The target was the DNA polymerase beta subunit from Thioalkalivibrio nitratireducens.

Target sequence: MRNASTIDPHTRSALAAFEPLVRKRYGAHFAGMVLFGSRARGDHRPDSDADVAIFIDATDDPIREQMDIAEDAYQVFLDTGVLIQPWVFTGRPDAPCASPAEGLLNAVEEEGLLF

Starting antibody Fv, numbered sequentially along each chain: VH: QVQLPESGPRLVKPSETLSLTCSVSGESINNPLDVWTWIRQHPGKGLEWIGNILVNGLKSYSPSLKTRLTISIDTSKNQFYLRLNSATAADTAVYYCARMIPVRGPGGHLLLAIDVWGQGTTVTVSS VL: DIVMTQSPLSLPVTPGEPASISCRSSQSLEYRGRFYTVDWYLQKPGQSPQLLIYLLSKRASGVPDRFSGSGSGTYFTLKISRVEAEDVGVYYCMQTVHYPDTFGQGTKVEIK

Predicted starting complex, target first:
């Protein structure tokens, strides 16, 4: 997992707006956030989504929480022009739980940037 | 244009596993906010929600079926699946796969609505 | 679980007349202190259900303006201002505010 210092300023601004919203929403259940995809690789277009993996403990209503974080991501888009695409997983970034979205988890491991 | 054909055995013996596949065509299953859904309709009765899955593996199950139910998704095949263990005659129904999408309510809040239904497949659980 | 109770269960109608279907929930369908919501689906004979009304009162694409939804608290109504022969089928209300999602038992609308 690489450090956030290689993220372009525009993407960094959007992530800086987003991270506090996620931390407030999940509190102690928050286990980490990882940027992946084209904005982590640096080959994005200006209108590319910012793919963000969000790692949490188990929740009682995980689909509702995914919808709630998508609301936060849209507000960040209105403020910054970068649309964050959230992807919720359980576990930690360095020890994720098994998921049917294994291809996405492989992308997070290979190209992910902790921030 | 999105279509959701269901497939699988139409006759299941009691105690065996009911297994269905929903094949998604016309769009990719790989959208993080689309919710892939199973719903059933018992003979001469109404609709019952079975469960949901997101492409990231998050899922919700009906409490009445939870102990017997597995919903799974395979993005490489553009499909999602229903498994219901220990089938009984009470599981005889028409089974629908469906897509729920986020819809924006007042204040920007998101809820889910079913915008696409499959054609349905009848499964009979009988000796 | 939230129980959704529809009334009437059977509704014979005369074409050209209005029709009204009610749906009552066992708990308030107020989402986060902000708004009330219920969805309505129509299952025409021999067909899969289709979305009719979502977010309480919004018509789905292609749904004629003779259909309208309203309500608050625990009581919700679908109205058809002038019934047409193509409106026959079973109407379901659905709530997605409280886990787990639940449907009403259905209202069968048919021509007298």

All structures and outcomes described here were computed, and none was confirmed by experiment.

## Trial 1: heavy-chain 110

Changing L to P at heavy-chain position 110, in CDR-H3, was computed to be unfavorable, so the starting design remained the parent. Leucine had rested against target E71 while its backbone hydrogen-bonded to target R64 and E71. Proline traded these interactions for contact with target M67, and heavy-chain R104 came away from target Y74. Proline restricts the backbone and has no amide hydrogen to donate, which probably made it a poor fit.

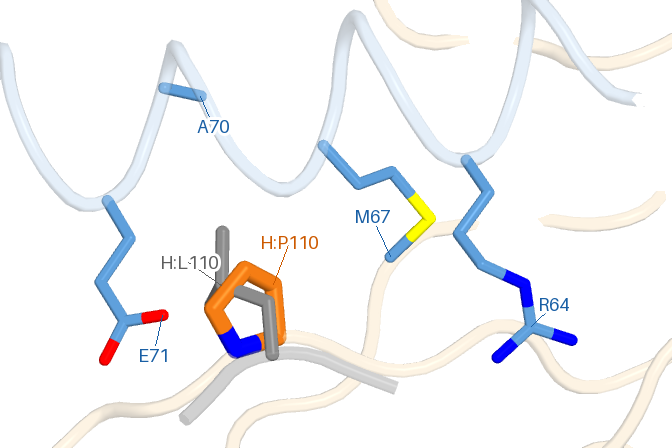
Heavy-chain L to P at position 110, with the old side chain gray, the new one orange, and target R64, M67, A70 and E71 blue. These views use one predicted model apiece and draw its polar contacts as dashes; the text counts only contacts that most of the models share.

## Trial 2: light-chain 30 and 58

With light-chain E to L at position 30 and K to N at position 58, predicted affinity was essentially unchanged, and the parent was kept. Neither position, in CDR-L1 and CDR-L2 respectively, held a consistent contact with the target before or after.

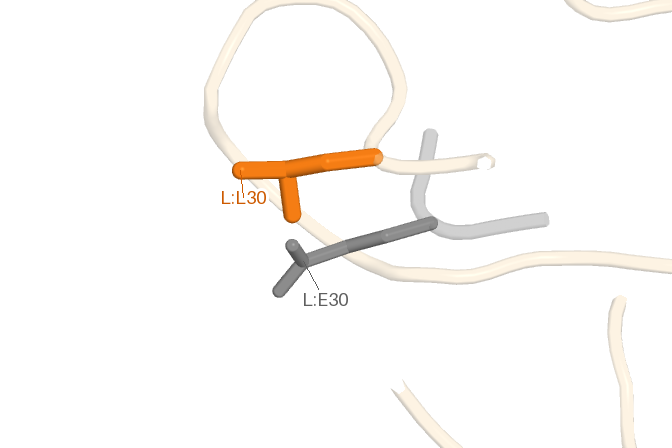
Light-chain E to L at position 30, with no target residue near enough to show.

## Trial 3: heavy-chain 30 and 60

Heavy-chain N to F at position 30 and S to T at position 60 were together computed to be favorable, and both were carried forward. In CDR-H1, asparagine had only grazed target W87, whereas phenylalanine settled against target W87, A101 and L104. In CDR-H2, threonine kept serine's faint contact with target D61 and I63 and also brushed P62. Heavy-chain H109 gained packing against target E71. Covering a hydrophobic patch with an aromatic ring was a plausible benefit, but neither edit was tested alone.

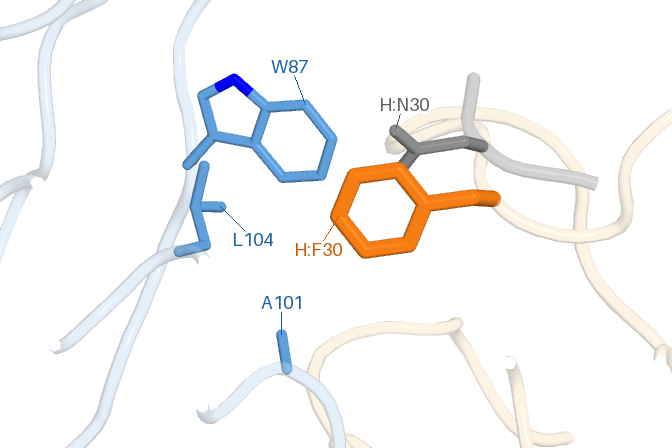
Heavy-chain N to F at position 30, beside target W87, A101 and L104.

## Trial 4: heavy-chain 104

After R to Y at heavy-chain position 104, predicted affinity fell, and arginine stayed. Both side chains lay against target Y74 from this CDR-H3 position, so the contacts did not explain the difference.

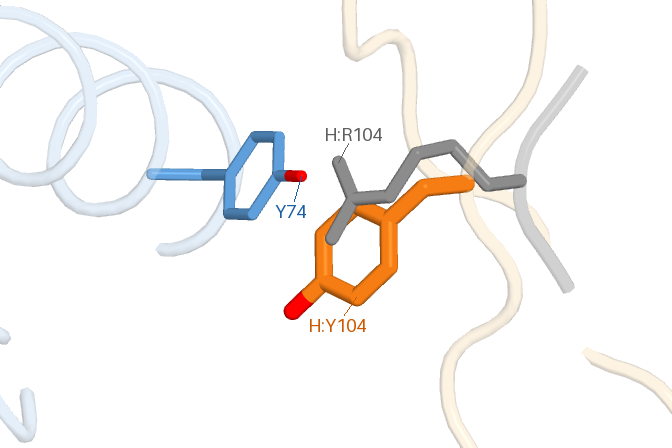
Heavy-chain R to Y at position 104, next to target Y74.

## Trial 5: heavy-chain 56 and 110

Combining heavy-chain N to R at position 56 with L to Y at position 110 was computed to be strongly unfavorable, and neither edit was kept. In the parent, the CDR-H2 asparagine hydrogen-bonded to the backbone of target V88 and, through its own backbone, to target S99. The leucine contacted target A70 and E71, with a backbone hydrogen bond to the latter. The variant could not be placed reliably on the target. Either larger side chain may have disrupted a close fit.

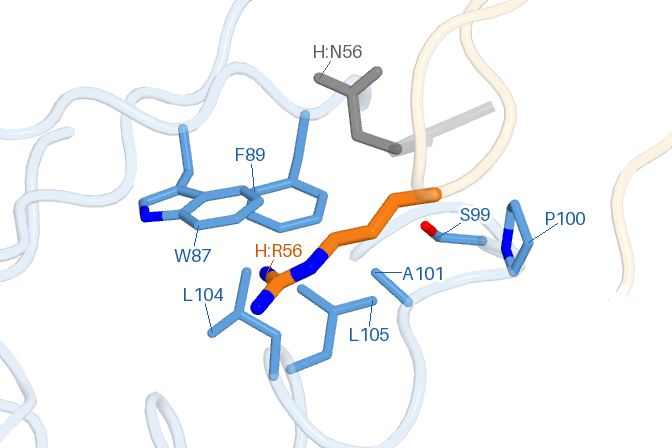
Heavy-chain N to R at position 56, overlaid on the parent's pose, among target W87, F89, S99, P100, A101, L104 and L105.

## Trial 6: light-chain 31

With Y to R at light-chain position 31, in CDR-L1, predicted affinity rose, and the variant became the parent. Tyrosine had packed against target R64 and hydrogen-bonded to it. Arginine kept the packing and formed salt bridges with target E65 and D68. Light-chain R32 also gained a bridge to target E65 and contact with target R25, while heavy-chain T60 met target P62. The added charge pairing apparently outweighed both the new arginine's closeness to the positive target R64 and the loss of contacts between heavy-chain H109 and target E71.

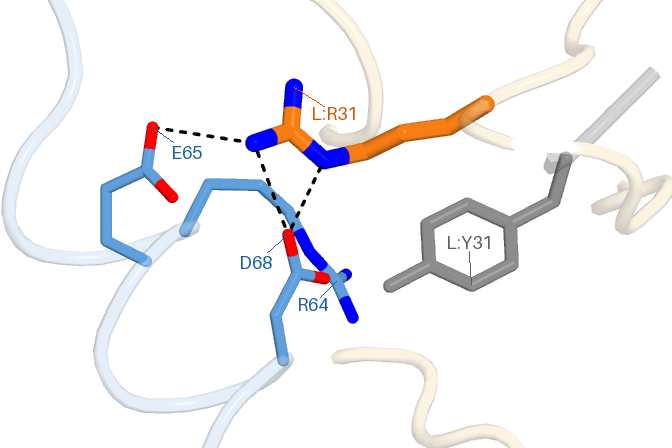
Light-chain Y to R at position 31, with the old binder overlaid on the new pose, near target R64, E65 and D68.

## Trial 7: heavy-chain 30 and light-chain 36

The pair F to W at heavy-chain position 30 and Y to W at light-chain position 36 was computed to be unfavorable and was dropped. Where phenylalanine had sat against target W87, tryptophan only skimmed target L104. In CDR-L1, tyrosine had contacted target R64 and hydrogen-bonded to E71, but its replacement found no lasting partner. Heavy-chain L110 also lost its bond to target R64, and light-chain R31 its bridge to target E65. The larger ring may have fitted poorly at either site.

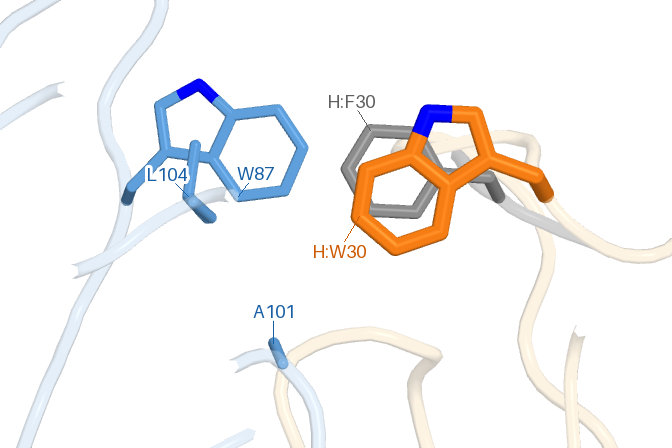
Heavy-chain F to W at position 30, with target W87, A101 and L104.

## Trial 8: heavy-chain 32 and 54

When heavy-chain P to N at position 32 accompanied L to G at position 54, predicted affinity rose, and both edits entered the parent. In CDR-H1, asparagine preserved proline's packing against target Q85 and W87, gave up a backbone hydrogen bond to target Q66 and bonded to the backbone of target P86. In CDR-H2, glycine surrendered most of leucine's contact with target I63 and Q66, but heavy-chain L58 picked up both. Heavy-chain V55 gained contact with target W87, while heavy-chain N56 lost its bond to target S99. The benefit could have come from the new bond, the repacking or both.

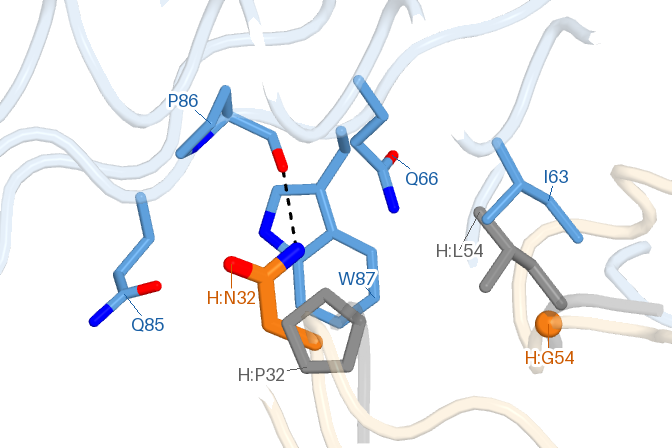
Heavy-chain P to N at position 32 and L to G at position 54, with target I63, Q66, Q85, P86 and W87.

## Trial 9: heavy-chain 58

The CDR-H2 edit L to I at heavy-chain position 58 was computed to be unfavorable, leaving the parent in place. Both residues contacted target P62, I63, Q66 and V88, and heavy-chain N56 even gained contact with target W87. The contacts offered no explanation, though isoleucine's branching nearer the backbone may have mattered.

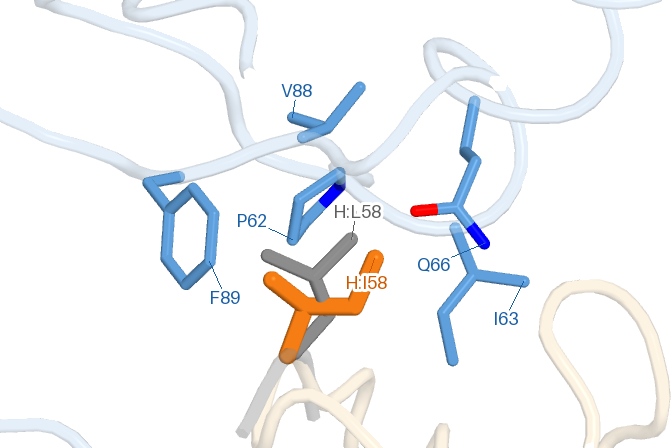
Heavy-chain L to I at position 58, among target P62, I63, Q66, V88 and F89.

## Trial 10: heavy-chain 31

Following N to K at heavy-chain position 31, in CDR-H1, predicted affinity rose, and lysine was retained. Asparagine had been in marginal contact with target W87, and lysine had no stable partner, so the effect was probably indirect. Heavy-chain F30 gained packing against target L104, and heavy-chain N56 recovered its backbone bond to target S99. In exchange, heavy-chain N32 and L58 lost contact with target Q85 and I63, respectively.

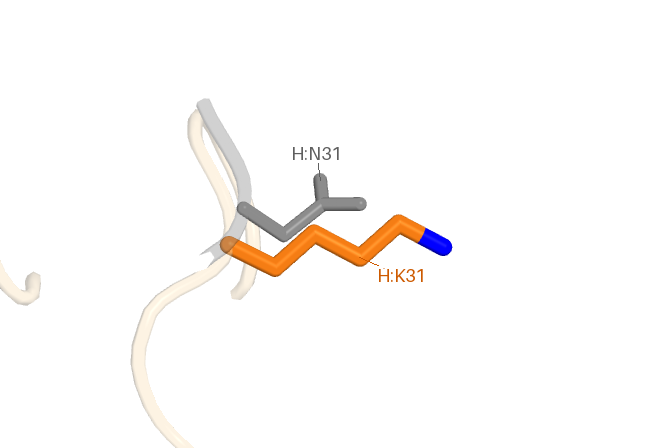
Heavy-chain N to K at position 31, with no target residue close enough to appear.

## Trial 11: light-chain 96

With T to P at light-chain position 96, in CDR-L3, predicted affinity fell sharply, and the edit was discarded. Threonine had only brushed target R64, whereas proline's backbone hydrogen-bonded to it. However, heavy-chain L110 lost its own bond to that residue, and light-chain R34 and Y36 lost their salt bridge and hydrogen bond to target E71. Proline may have shifted the neighboring loops at a cost greater than the new bond could repay.

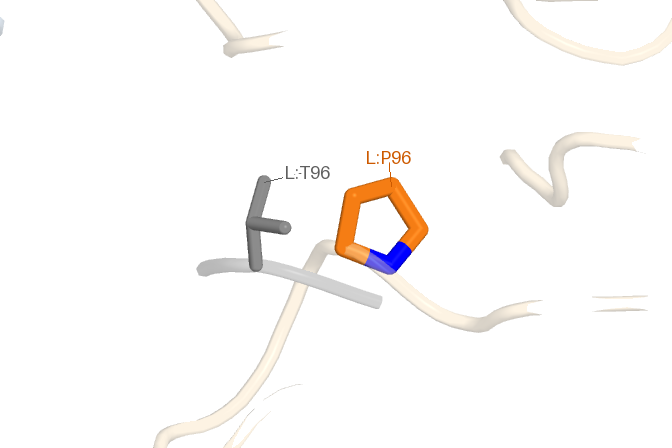
Light-chain T to P at position 96, with no target residue within drawing range.

## Trial 12: heavy-chain 112

Changing L to T at heavy-chain position 112, in CDR-H3, was computed to be unfavorable, so leucine remained. It had packed against target M67, which the shorter, more polar threonine scarcely reached. Heavy-chain F30 and N32 also came away from target W87, and the asparagine lost its bond to target P86. New contacts elsewhere, including heavy-chain P102 against target M67, apparently did not compensate.

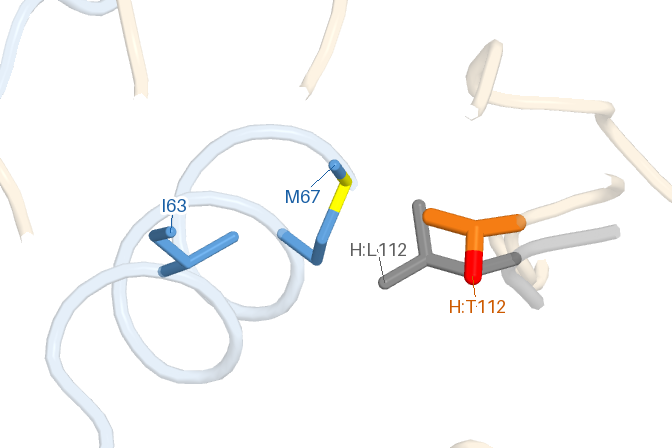
Heavy-chain L to T at position 112, near target I63 and M67.

## Trial 13: light-chain 32

After R to E at light-chain position 32, in CDR-L1, predicted affinity fell steeply, and the parent stood. Arginine had formed salt bridges with target D68 and E71 despite lying against the positive target R25. Glutamate put a negative charge beside those same acids, probably turning attraction into repulsion. Other losses included the packing of light-chain R31 against target R64 and the bond from light-chain Y36 to target E71.

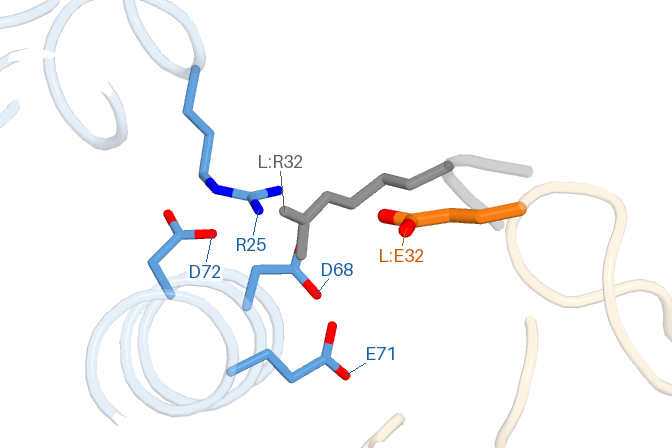
Light-chain R to E at position 32, with target R25, D68, E71 and D72.

## Trial 14: heavy-chain 60 and light-chain 32

Together, T to Y at heavy-chain position 60 and R to D at light-chain position 32 were computed to be strongly unfavorable, and neither was adopted. Threonine had contacted and hydrogen-bonded to target D61, and arginine had bridged target D68 and E71. No dependable binding arrangement emerged for the variant. Charge reversal was a likely contributor, given the previous trial, but tyrosine's effect could not be separated from it.

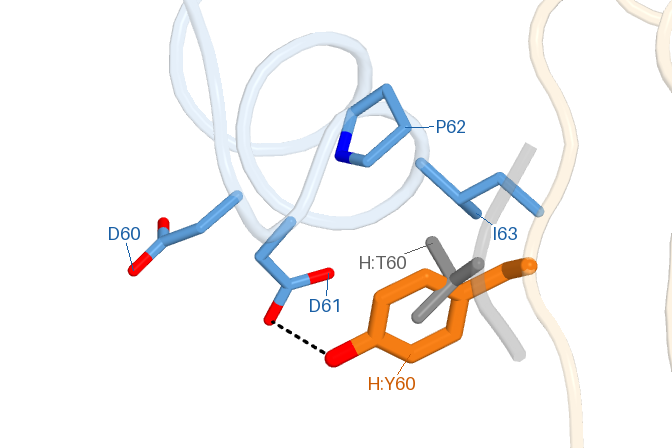
Heavy-chain T to Y at position 60, beside target D60, D61, P62 and I63.

## The resulting design

The best design came from trial 10, with predicted affinity far above that of the start. Its heavy-chain edits were N to F at position 30, N to K at 31, P to N at 32, L to G at 54 and S to T at 60. Its light-chain edit was Y to R at position 31.

Final sequence: VH: QVQLPESGPRLVKPSETLSLTCSVSGESIFKNLDVWTWIRQHPGKGLEWIGNIGVNGLKTYSPSLKTRLTISIDTSKNQFYLRLNSATAADTAVYYCARMIPVRGPGGHLLLAIDVWGQGTTVTVSS VL: DIVMTQSPLSLPVTPGEPASISCRSSQSLERRGRFYTVDWYLQKPGQSPQLLIYLLSKRASGVPDRFSGSGSGTYFTLKISRVEAEDVGVYYCMQTVHYPDTFGQGTKVEIK

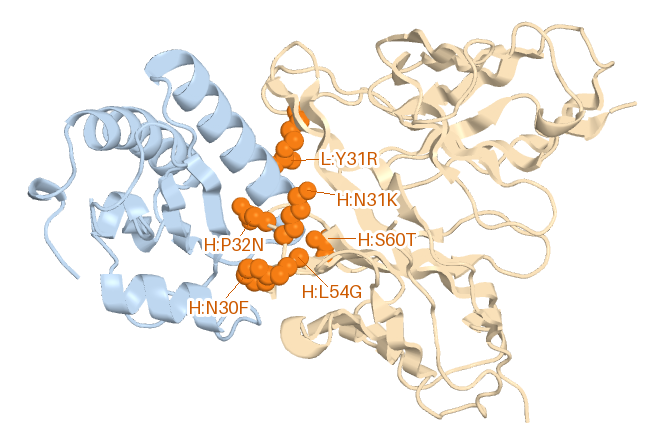
The final complex, with the target pale blue, the binder pale orange and the changed side chains as orange spheres.

The predictions favored positive charge facing the acidic helical surface of target E65, D68 and E71. Light-chain R31 and R32 had support from single edits, while light-chain R34 and Y36 added a salt bridge and a hydrogen bond to target E71.

They also favored specific hydrophobic shapes: heavy-chain L58 against target P62 and V88, heavy-chain L112 against target M67, and heavy-chain L110 with its backbone bonded to target R64 and E71. Heavy-chain F30 covered target W87, A101 and L104, while the small polar heavy-chain N32, N56 and T60 bonded to target P86, V88 and D61, respectively. These residues, like heavy-chain G54, were tested only in paired edits. Heavy-chain K31 and R104 were preferred for less clear reasons.

The predictions argued most strongly against an acid at light-chain position 32 and proline at light-chain position 96. They also disfavored heavy-chain P110, T112, I58 and Y104 and, less conclusively, bulkier side chains at heavy-chain positions 30, 56, 60 and 110 and light-chain position 36.